# Mutating a nanobody against a YkgJ family cysteine cluster protein

The target was a YkgJ family cysteine cluster protein from Nitrospirota: MKGQDEKAVDAMKDGVVVRPVNSVYRRDSAFSYACHACSRCCHDKVIRLNPYEVDRLAMNRGITTTEFLSRYTESNGTSLRRVEEGACVFLSRQGCGVHEDRPLVCRLYPLGRRVTAEGEETFHELTPHPRTEGEYGRGGTVQDFLTTQGAQPFIEAVDRYVELVGSMAVKLHSVAANDHDLLAEVKQATEGVDQRHDAILRDWTDMDSVLTQYCLERGMTVPDDVTERMPLHIRAVTERLDKL

The starting binder was a 125-residue nanobody: DVQLVESGGGSVQAGGSLRLSCAASGKLSSIYVMGWFRQAPGKEREGVAAGLTLFDYEYYADSVKGRFTVSLDNAENTVYLQMNSLKPEDTALYYCAAGVTTLKRFKDPDNIDYWGQGTQVTVSS

The predicted pose of the binder on its target:
């Protein structure tokens, strides 16, 4: 039988890049990728945003996060708006108009990041795009790639917001019910929990709104620096949850 | 309320593949996790795979890692379960599940707010 390299080469004949299923990478795994600016990663994707990403993008545009959520997002403020042919709202003839402040998924492409419930981090190649023009290799490590893409602050942000949303879920569920007929009582209380959950979710992703209120209540100045704004935002939301 | 409607179940020979779909409708802001449970005859309902609706985090039970893939389509409010390399042990009633919970807590059915009707998957030898 010919080697595995021969079968991979044959699969590429049809203009489709086929990779072995279940390739699992860690930060020290050999990997490199050079983008050739084909813009295919900017089409037909739902790009979800956390409040840190919204904050970076709003600053890039010179507007508040409130205005950004209104103008540049869809799906109740959870994802970047798409325009004609499924293109990202920020794609221009010169490429990505917000490149320096692009979201994590744009920095990770063509990798996806998986984190287990136990906190274990791995990376995998995304489902092969049939006509991606970027150049894959083994000329560095995943860590080198993350560094080149400026991904680490965005990785830290997503992990902190996953923790915050988890705290929200636990708190809201415990308020709804807490006895031996939990399932029946949760179902009866779901309307009330849903209403409070909706209000918290709708408010909490607008960092300028949250920080303005929080800082006013405490006689504090709202920070201008994203590295100070995110921890304060998380604290403000956590204190809302504690008062429930 | 949230309603979950599954499709895609059926019968397949061992080694085959199936793709389950679950469309969510209603008050979708009430959902942080969407995913799949299964219940084999005589066994308790167990978590299979799940994803967060707001983040790219996923969970897989050890028995399905590498064979099953969960994915979410926020534009269609749909969660999918791609099941490859199916084994007779995968025979079960598969339920779409969603709620306000975490990936760690998803494994416990008591932490699930919304359930689908279930779709049967049968894998023959």
């Amino acid at each position: 039988m010919k080697g595995q390299d021969e079968k991979a080469v044959d699969a590429m004949k049809d203009g489709v890049v086929v990779r072995p299923v279940n390739s699992v990478y860690r930060r020290d795994s050999a990997f490199s990728y050079a983008c050739h600016a084909c813009s295919r990663c900017c089409h037909d994707k739902v790009i979800r945003l956390n409040p840190y990403e919204v904050d970076r993008l709003a600053m890039n545009r010179g507007i508040t996060t409130t205005e950004f959520l209104s103008r540049y997002t869809e799906s109740n403020g959870t994802s970047l708006r798409r325009v004609e042919e499924g293109a990202c709202v920020f794609l221009s003839r010169q490429g990505c108009g917000v490149h320096e402040d692009r979201p994590l998924v744009c920095r990770l492409y063509p990798l996806g990041r998986r984190v287990t419930a136990e906190g274990e981090e791995t990376f995998h190649e995304l489902t092969p795009h049939p006509r991606t023009e970027g150049e894959y290799g083994r000329g560095g490590t995943v860590q080198d790639f993350l560094t080149t893409q400026g991904a680490q602050p965005f990785i830290e942000a997503v992990d902190r917001y996953v923790e915050l949303v988890g705290s929200m879920a636990v708190k809201l569920h415990s308020v709804a019910a807490n006895d031996h007929d939990l399932l029946a009582e949760v179902k009866q209380a779901t309307e009330g929990v849903d209403q409070r959950h909706d209000a918290i979710l709708r408010d909490w992703t607008d960092m300028d709104s949250v920080l303005t209120q929080y800082c006013l209540e405490r006689g504090m100045t709202v920070p201008d620096d994203v590295t100070e704004r995110m921890p304060l935002h998380i604290r403000a939301v956590t204190e809302r949850l504690d008062k429930l | 309320d949230v309603q979950l409607v599954e499709s895609g179940g059926g019968s397949v020979q061992a080694g085959g593949s199936l793709r389950l779909s679950c469309a969510a409708s209603g008050k979708l802001s009430s959902i942080y996790v969407m995913g799949w449970f299964r219940q084999a005859p005589g066994k308790e309902r167990e978590g299979v795979a799940a994803g967060l609706t707001l983040f790219d985090y996923e969970y897989y039970a050890d028995s399905v890692k590498g064979r099953f893939t969960v994915s979410l389509d926020n534009a269609e409010n749909t969660v999918y379960l791609q099941m490859n390399s199916l084994k007779p042990e995968d025979t079960a009633l598969y339920y779409c599940a969603a709620g306000v919970t975490t990936l760690k807590r998803f494994k416990d059915p008591d932490n699930i707010d919304y359930w689908g009707q279930g779709t049967q998957v049968t894998v023959s030898s």

The site centred on a helical stretch of the target bearing Val158, Tyr161, Val162, Val165, Gly166 and Ala169. Around this largely hydrophobic surface lay the target's Arg48 in a loop, Arg114 and Val115 on a strand, and Asp194 and His197 in a helix. Numbering runs sequentially along each chain and follows no antibody scheme.

None of these nanobodies was made or assayed; their structures and binding effects were all computed. Each mutant was built on, and compared with, the best design so far, called the template.

## V100H + L103V

Predicted affinity for V100H + L103V fell far below that of the starting template. In the binder's CDR3, Val100 had rested on the target's Ala169, while Leu103 had only grazed the target's Ala117. The mutant could not be placed reliably, so its contacts were unknown. A polar histidine may have suited the surface near Ala169 poorly, but neither mutation was tried alone. Both were dropped.

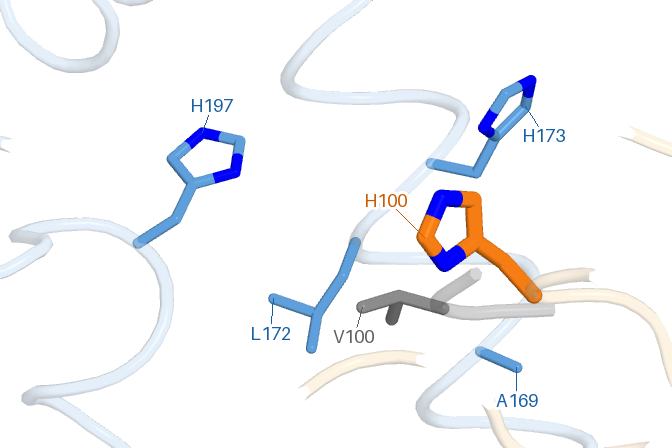
V100H near target residues Ala169, Leu172 and His173, with the old side chain in gray, the new one in orange and the target's residues in blue. These views use one predicted model apiece and draw its polar contacts as dashes; only those that persist from model to model count as bonds in the text.

## K27R

With K27R applied, binding was expected to stay about the same. Lys27 in the binder's CDR1 had lain against the target's Asp194, whereas arginine kept the positive charge but found no lasting partner. The lysine contact apparently contributed little, and the template was unchanged.

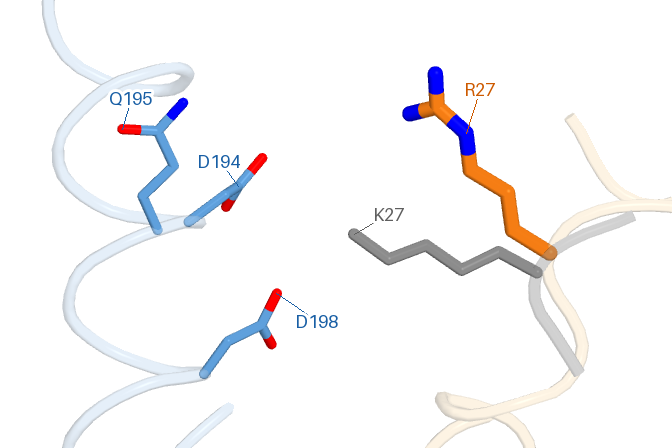
K27R beside the target's Asp194, Gln195 and Asp198.

## K27R + F55M

By the model's reckoning, K27R + F55M was a stronger binder than the template. In CDR2, Met55 kept the phenylalanine's contacts with the target's Val158, Tyr161, Val162 and Val165, reached Asn50 as well, and made a backbone hydrogen bond to Arg48. The binder's Arg27 now formed a salt bridge with the target's Asp194.

Nearby, the binder's Leu52 and Leu54 settled onto the target's Val165, and its Thr53 gained a backbone hydrogen bond to Arg48, although its Tyr57 lost a hydrogen bond to the target's Asp159. Since K27R alone had been neutral, the gain probably required Met55, whose flexible side chain may have let the loop seat more closely. Both mutations entered the template.

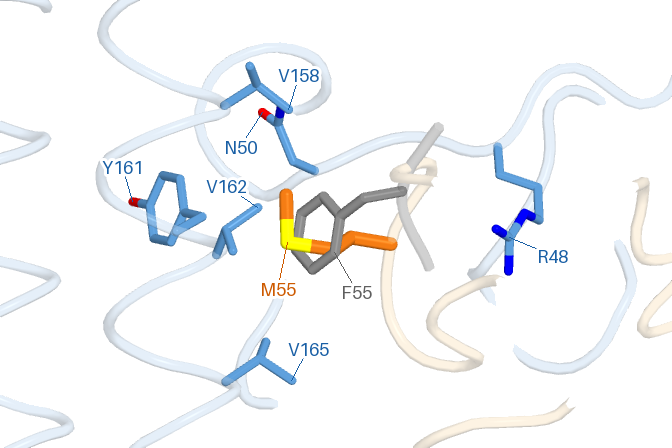
F55M among the target's Arg48, Asn50, Val158, Tyr161, Val162 and Val165.

## Y57W

Y57W yielded a binder predicted to grip the target far less firmly than the template did. Tyr57 in CDR2 had nestled among the target's Val115, Val158 and Val162. No dependable binding arrangement emerged with tryptophan, suggesting that its double ring was too large for the space between strand and helix. Tyrosine stayed.

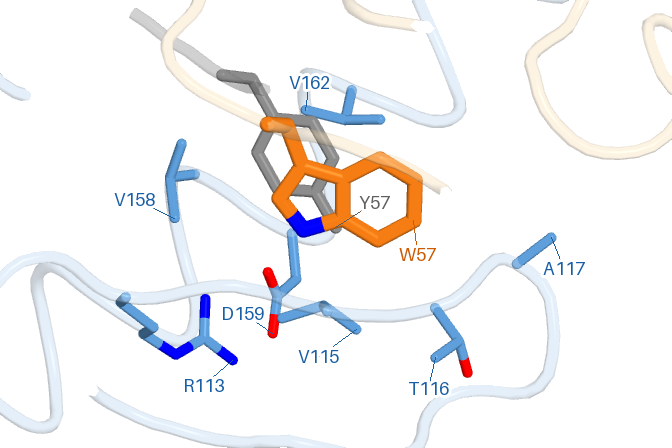
Y57W with the target's Val115, Val158, Asp159 and Val162.

## M55F + T102N

For M55F + T102N, computed affinity diminished relative to the template. The restored Phe55 covered the same hydrophobic patch but gave up methionine's contacts with the target's Arg48 and Asn50. In CDR3, Thr102 had sat against the target's Gly166, whereas Asn102 merely brushed Gly166, Ala169 and Val170.

The nanobody shifted, and its Tyr57 regained the hydrogen bond to the target's Asp159. However, its Tyr32 lost a hydrogen bond to the target's His197, and its Leu52 let go of Arg48 and Val165. Either mutation could have been responsible, and neither was kept.

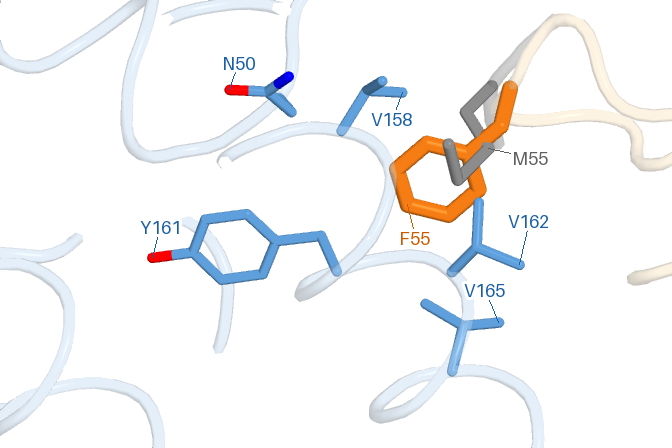
M55F near the target's Asn50, Tyr161 and Val165, with the old binder laid onto the new pose.

## S29R + Y57M

Applying S29R + Y57M was expected to weaken binding greatly. The binder's Ser29 had skimmed the target's His197 and Asp198, and its Tyr57 had occupied the target's valine cluster. The modelled complex was too uncertain to reveal new contacts. Crowding by arginine and loss of the aromatic ring were both plausible causes, and the pair was discarded.

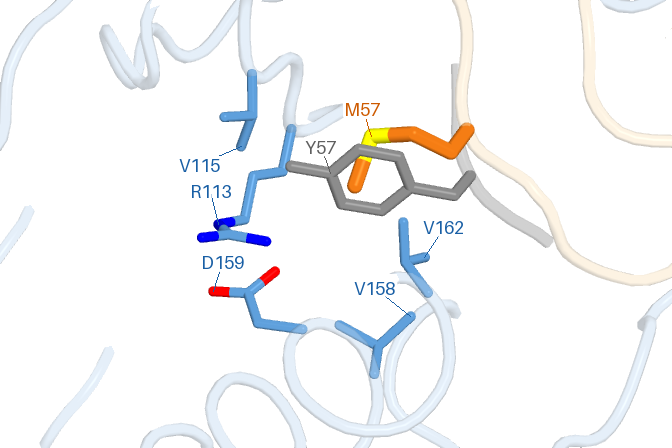
Y57M alongside the target's Val115, Val158 and Val162.

## Y57F + Y59T

The model judged Y57F + Y59T a stronger binder than the template. The binder's Phe57 preserved the ring's packing against the target's Val115, Val158 and Val162, shedding a hydroxyl that no longer bonded to Asp159. Its Tyr59 had made no persistent contact, but Thr59 hydrogen-bonded to the backbone of Val115.

Burying an unpaired hydroxyl is costly, so its removal may have helped, as may the new bond; the effects could not be separated. The gain came even though the binder's Tyr32 lost its bond to the target's His197 and its Val100 lost touch with the target's Leu172. Both mutations were carried forward.

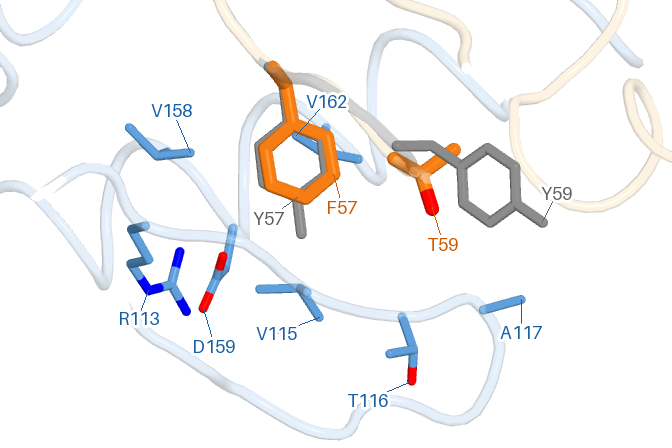
Y57F + Y59T with the target's Val115, Thr116, Val158 and Val162.

## V100L

V100L produced a binder predicted to hold the target more firmly than the template did. The binder's Val100 had scarcely reached the target's Ala169 and His173, while leucine, longer by one carbon, pressed against both and against Leu172. It probably filled space that valine had left open.

In CDR1, Arg27 added a salt bridge to the target's Glu191, and Tyr32 regained packing against the target's Val165 and its hydrogen bond to His197. Leu100 joined the template.

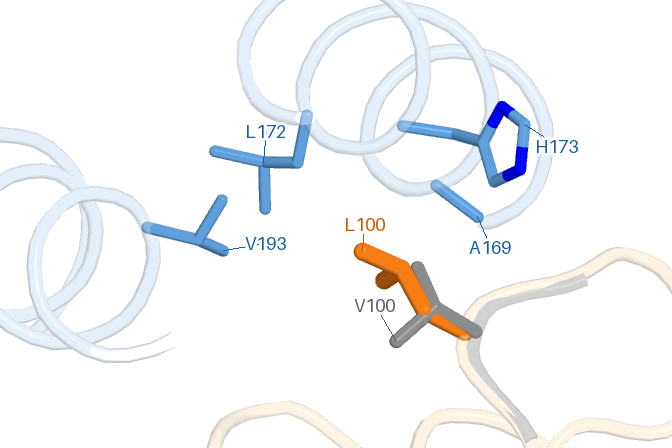
V100L facing the target's Ala169, Leu172, His173 and Val193.

## L100W

Modelled affinity for L100W dropped far below the template's. Where the binder's leucine had fitted against the target's Ala169, Leu172 and His173, tryptophan gave no trustworthy complex. Its broad, rigid ring probably exceeded the available room, and leucine was retained.

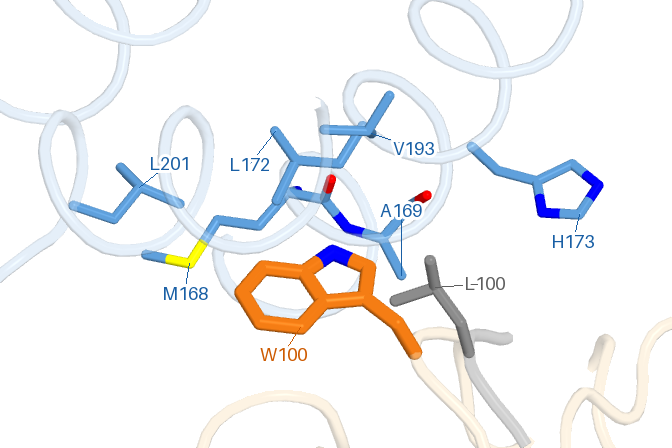
L100W near the target's Met168, Ala169, Leu172 and His173.

## T102I

Once T102I was introduced, the hold on the target was expected to weaken sharply. The binder's Thr102 had lain over the target's Gly166, where the absence of a side chain allows a close approach to the helix. The mutant had no well-defined placement. Isoleucine's extra bulk or its lack of a hydroxyl may have mattered, but the contacts did not settle the cause. Threonine remained.

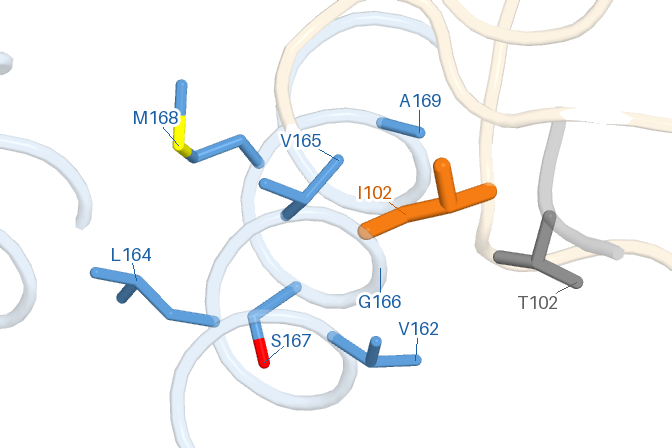
T102I near the target's Val165, Gly166 and Ala169, with the mutant laid onto the template's pose.

## T53Y + L54Y

By the model's estimate, T53Y + L54Y was a far weaker binder than the template. In CDR2, Thr53 had made a backbone hydrogen bond to the target's Arg48, and Leu54 had leaned on the target's Val165 and Trp204. No convincing complex was found for the mutant. Adjacent aromatic rings may have distorted this closely seated loop, though either alone might have sufficed. Neither was adopted.

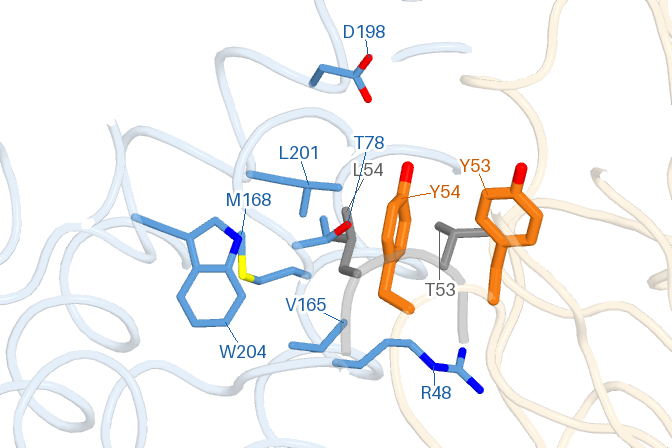
T53Y + L54Y with the target's Arg48, Thr78, Val165 and Trp204.

## R27K + F57R

R27K + F57R gave a binder with a far looser predicted grip than the template's. The binder's Lys27 kept the salt bridge to the target's Asp194 but lost arginine's reach to Thr190 and Glu191. Its Arg57 still touched the target's Val115 and Val162 and paired with Asp159, yet it left Val158 and approached the like charge of Arg113.

The nanobody shifted, and its Tyr32 lost packing against the target's Met168 and Ala169 and the bond to His197. Repulsion and lost packing plausibly outweighed the new salt bridge, though each mutation's share was unclear. The template stood.

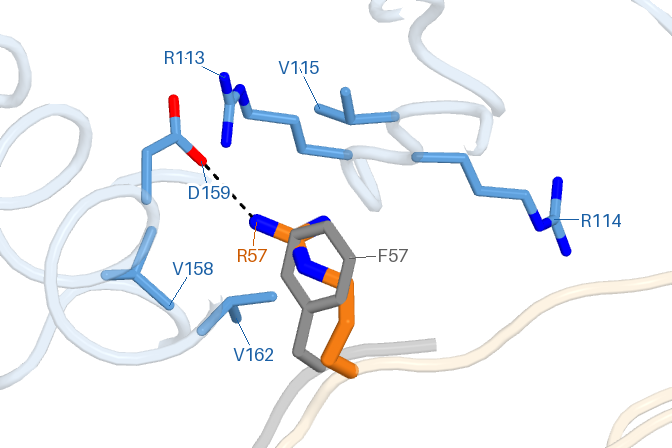
F57R among the target's Arg113, Val115, Val158, Asp159 and Val162.

## L100Y

With L100Y, predicted affinity declined from that of the template. The binder's Tyr100 only glanced against the target's Ala169, giving up leucine's contacts with Leu172 and His173. Its Arg27 also lost packing against the target's Thr190 and the salt bridge to Glu191, and its Tyr32 left the target's Val165. A flat ring seemed to fit here less well than a branched aliphatic chain, and the mutation was set aside.

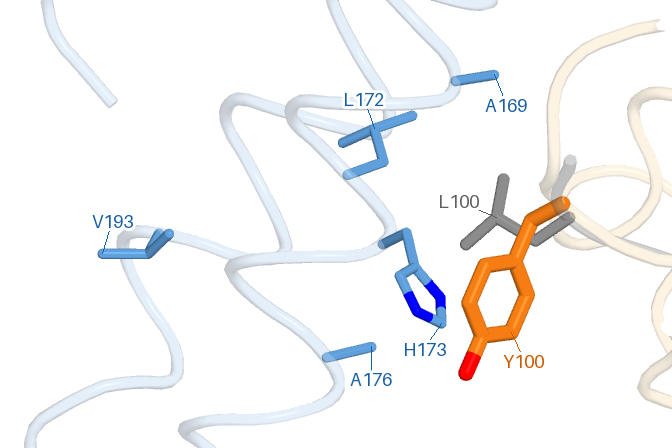
L100Y beside the target's Ala169, Leu172, His173 and Ala176.

## L54H + L100Y

When L54H + L100Y was applied, binding was expected to weaken severely. Both binder leucines had supplied hydrophobic packing, Leu54 against the target's Val165 and Trp204 and Leu100 against its Ala169, Leu172 and His173. The mutant's position on the target was unresolved. Because L100Y alone had cost less, His54 probably added to the damage by bringing a polar ring to a nonpolar surface. Both leucines stayed.

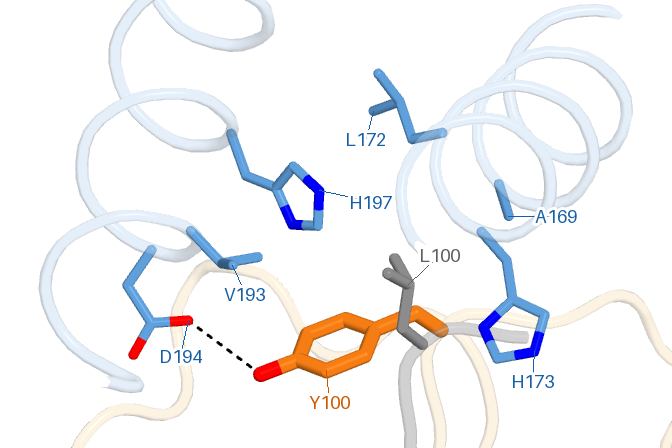
L100Y near the target's Ala169, Leu172, His173 and His197.

## The final design

The best design carried K27R + F55M + Y57F + Y59T + V100L and was predicted to bind far better than the starting nanobody: DVQLVESGGGSVQAGGSLRLSCAASGRLSSIYVMGWFRQAPGKEREGVAAGLTLMDFETYADSVKGRFTVSLDNAENTVYLQMNSLKPEDTALYYCAAGLTTLKRFKDPDNIDYWGQGTQVTVSS

Its interface was modelled with confidence and extended into the framework, where the binder's Tyr60, Lys65 and Asn74 met the target's Arg114, His124 and Thr78, respectively. The hydrogen bond from the binder's Thr59 was no longer evident, leaving that residue's role uncertain.

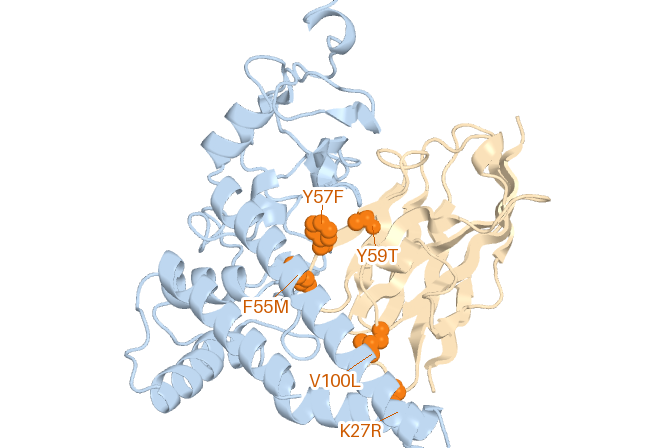
The whole final complex, with the target in pale blue, the binder in pale orange and side chains that differ from the start as orange spheres.

## What this target wants from a binder

The predictions favored closely fitted hydrophobic side chains along the target's helix from Val158 to His173. On the binder, that meant leucines at 52 and 54, flexible methionine at 55, a phenyl ring at 57 and leucine at 100, with Tyr32 alongside and compact threonine at 102. Polar contacts framed this core: the binder's Arg27 paired with the target's Glu191 and Asp194, while its Asp56 and CDR2 backbone held the target's Arg48.

The predictions disfavored tryptophan at binder position 57, aromatic rings at 100 and isoleucine at 102. Paired mutations also cautioned, less conclusively, against tyrosines at 53 and 54, histidine at 54, and methionine or arginine at 57. Overall, they rewarded modest changes that refined the fit and penalized large additions of bulk.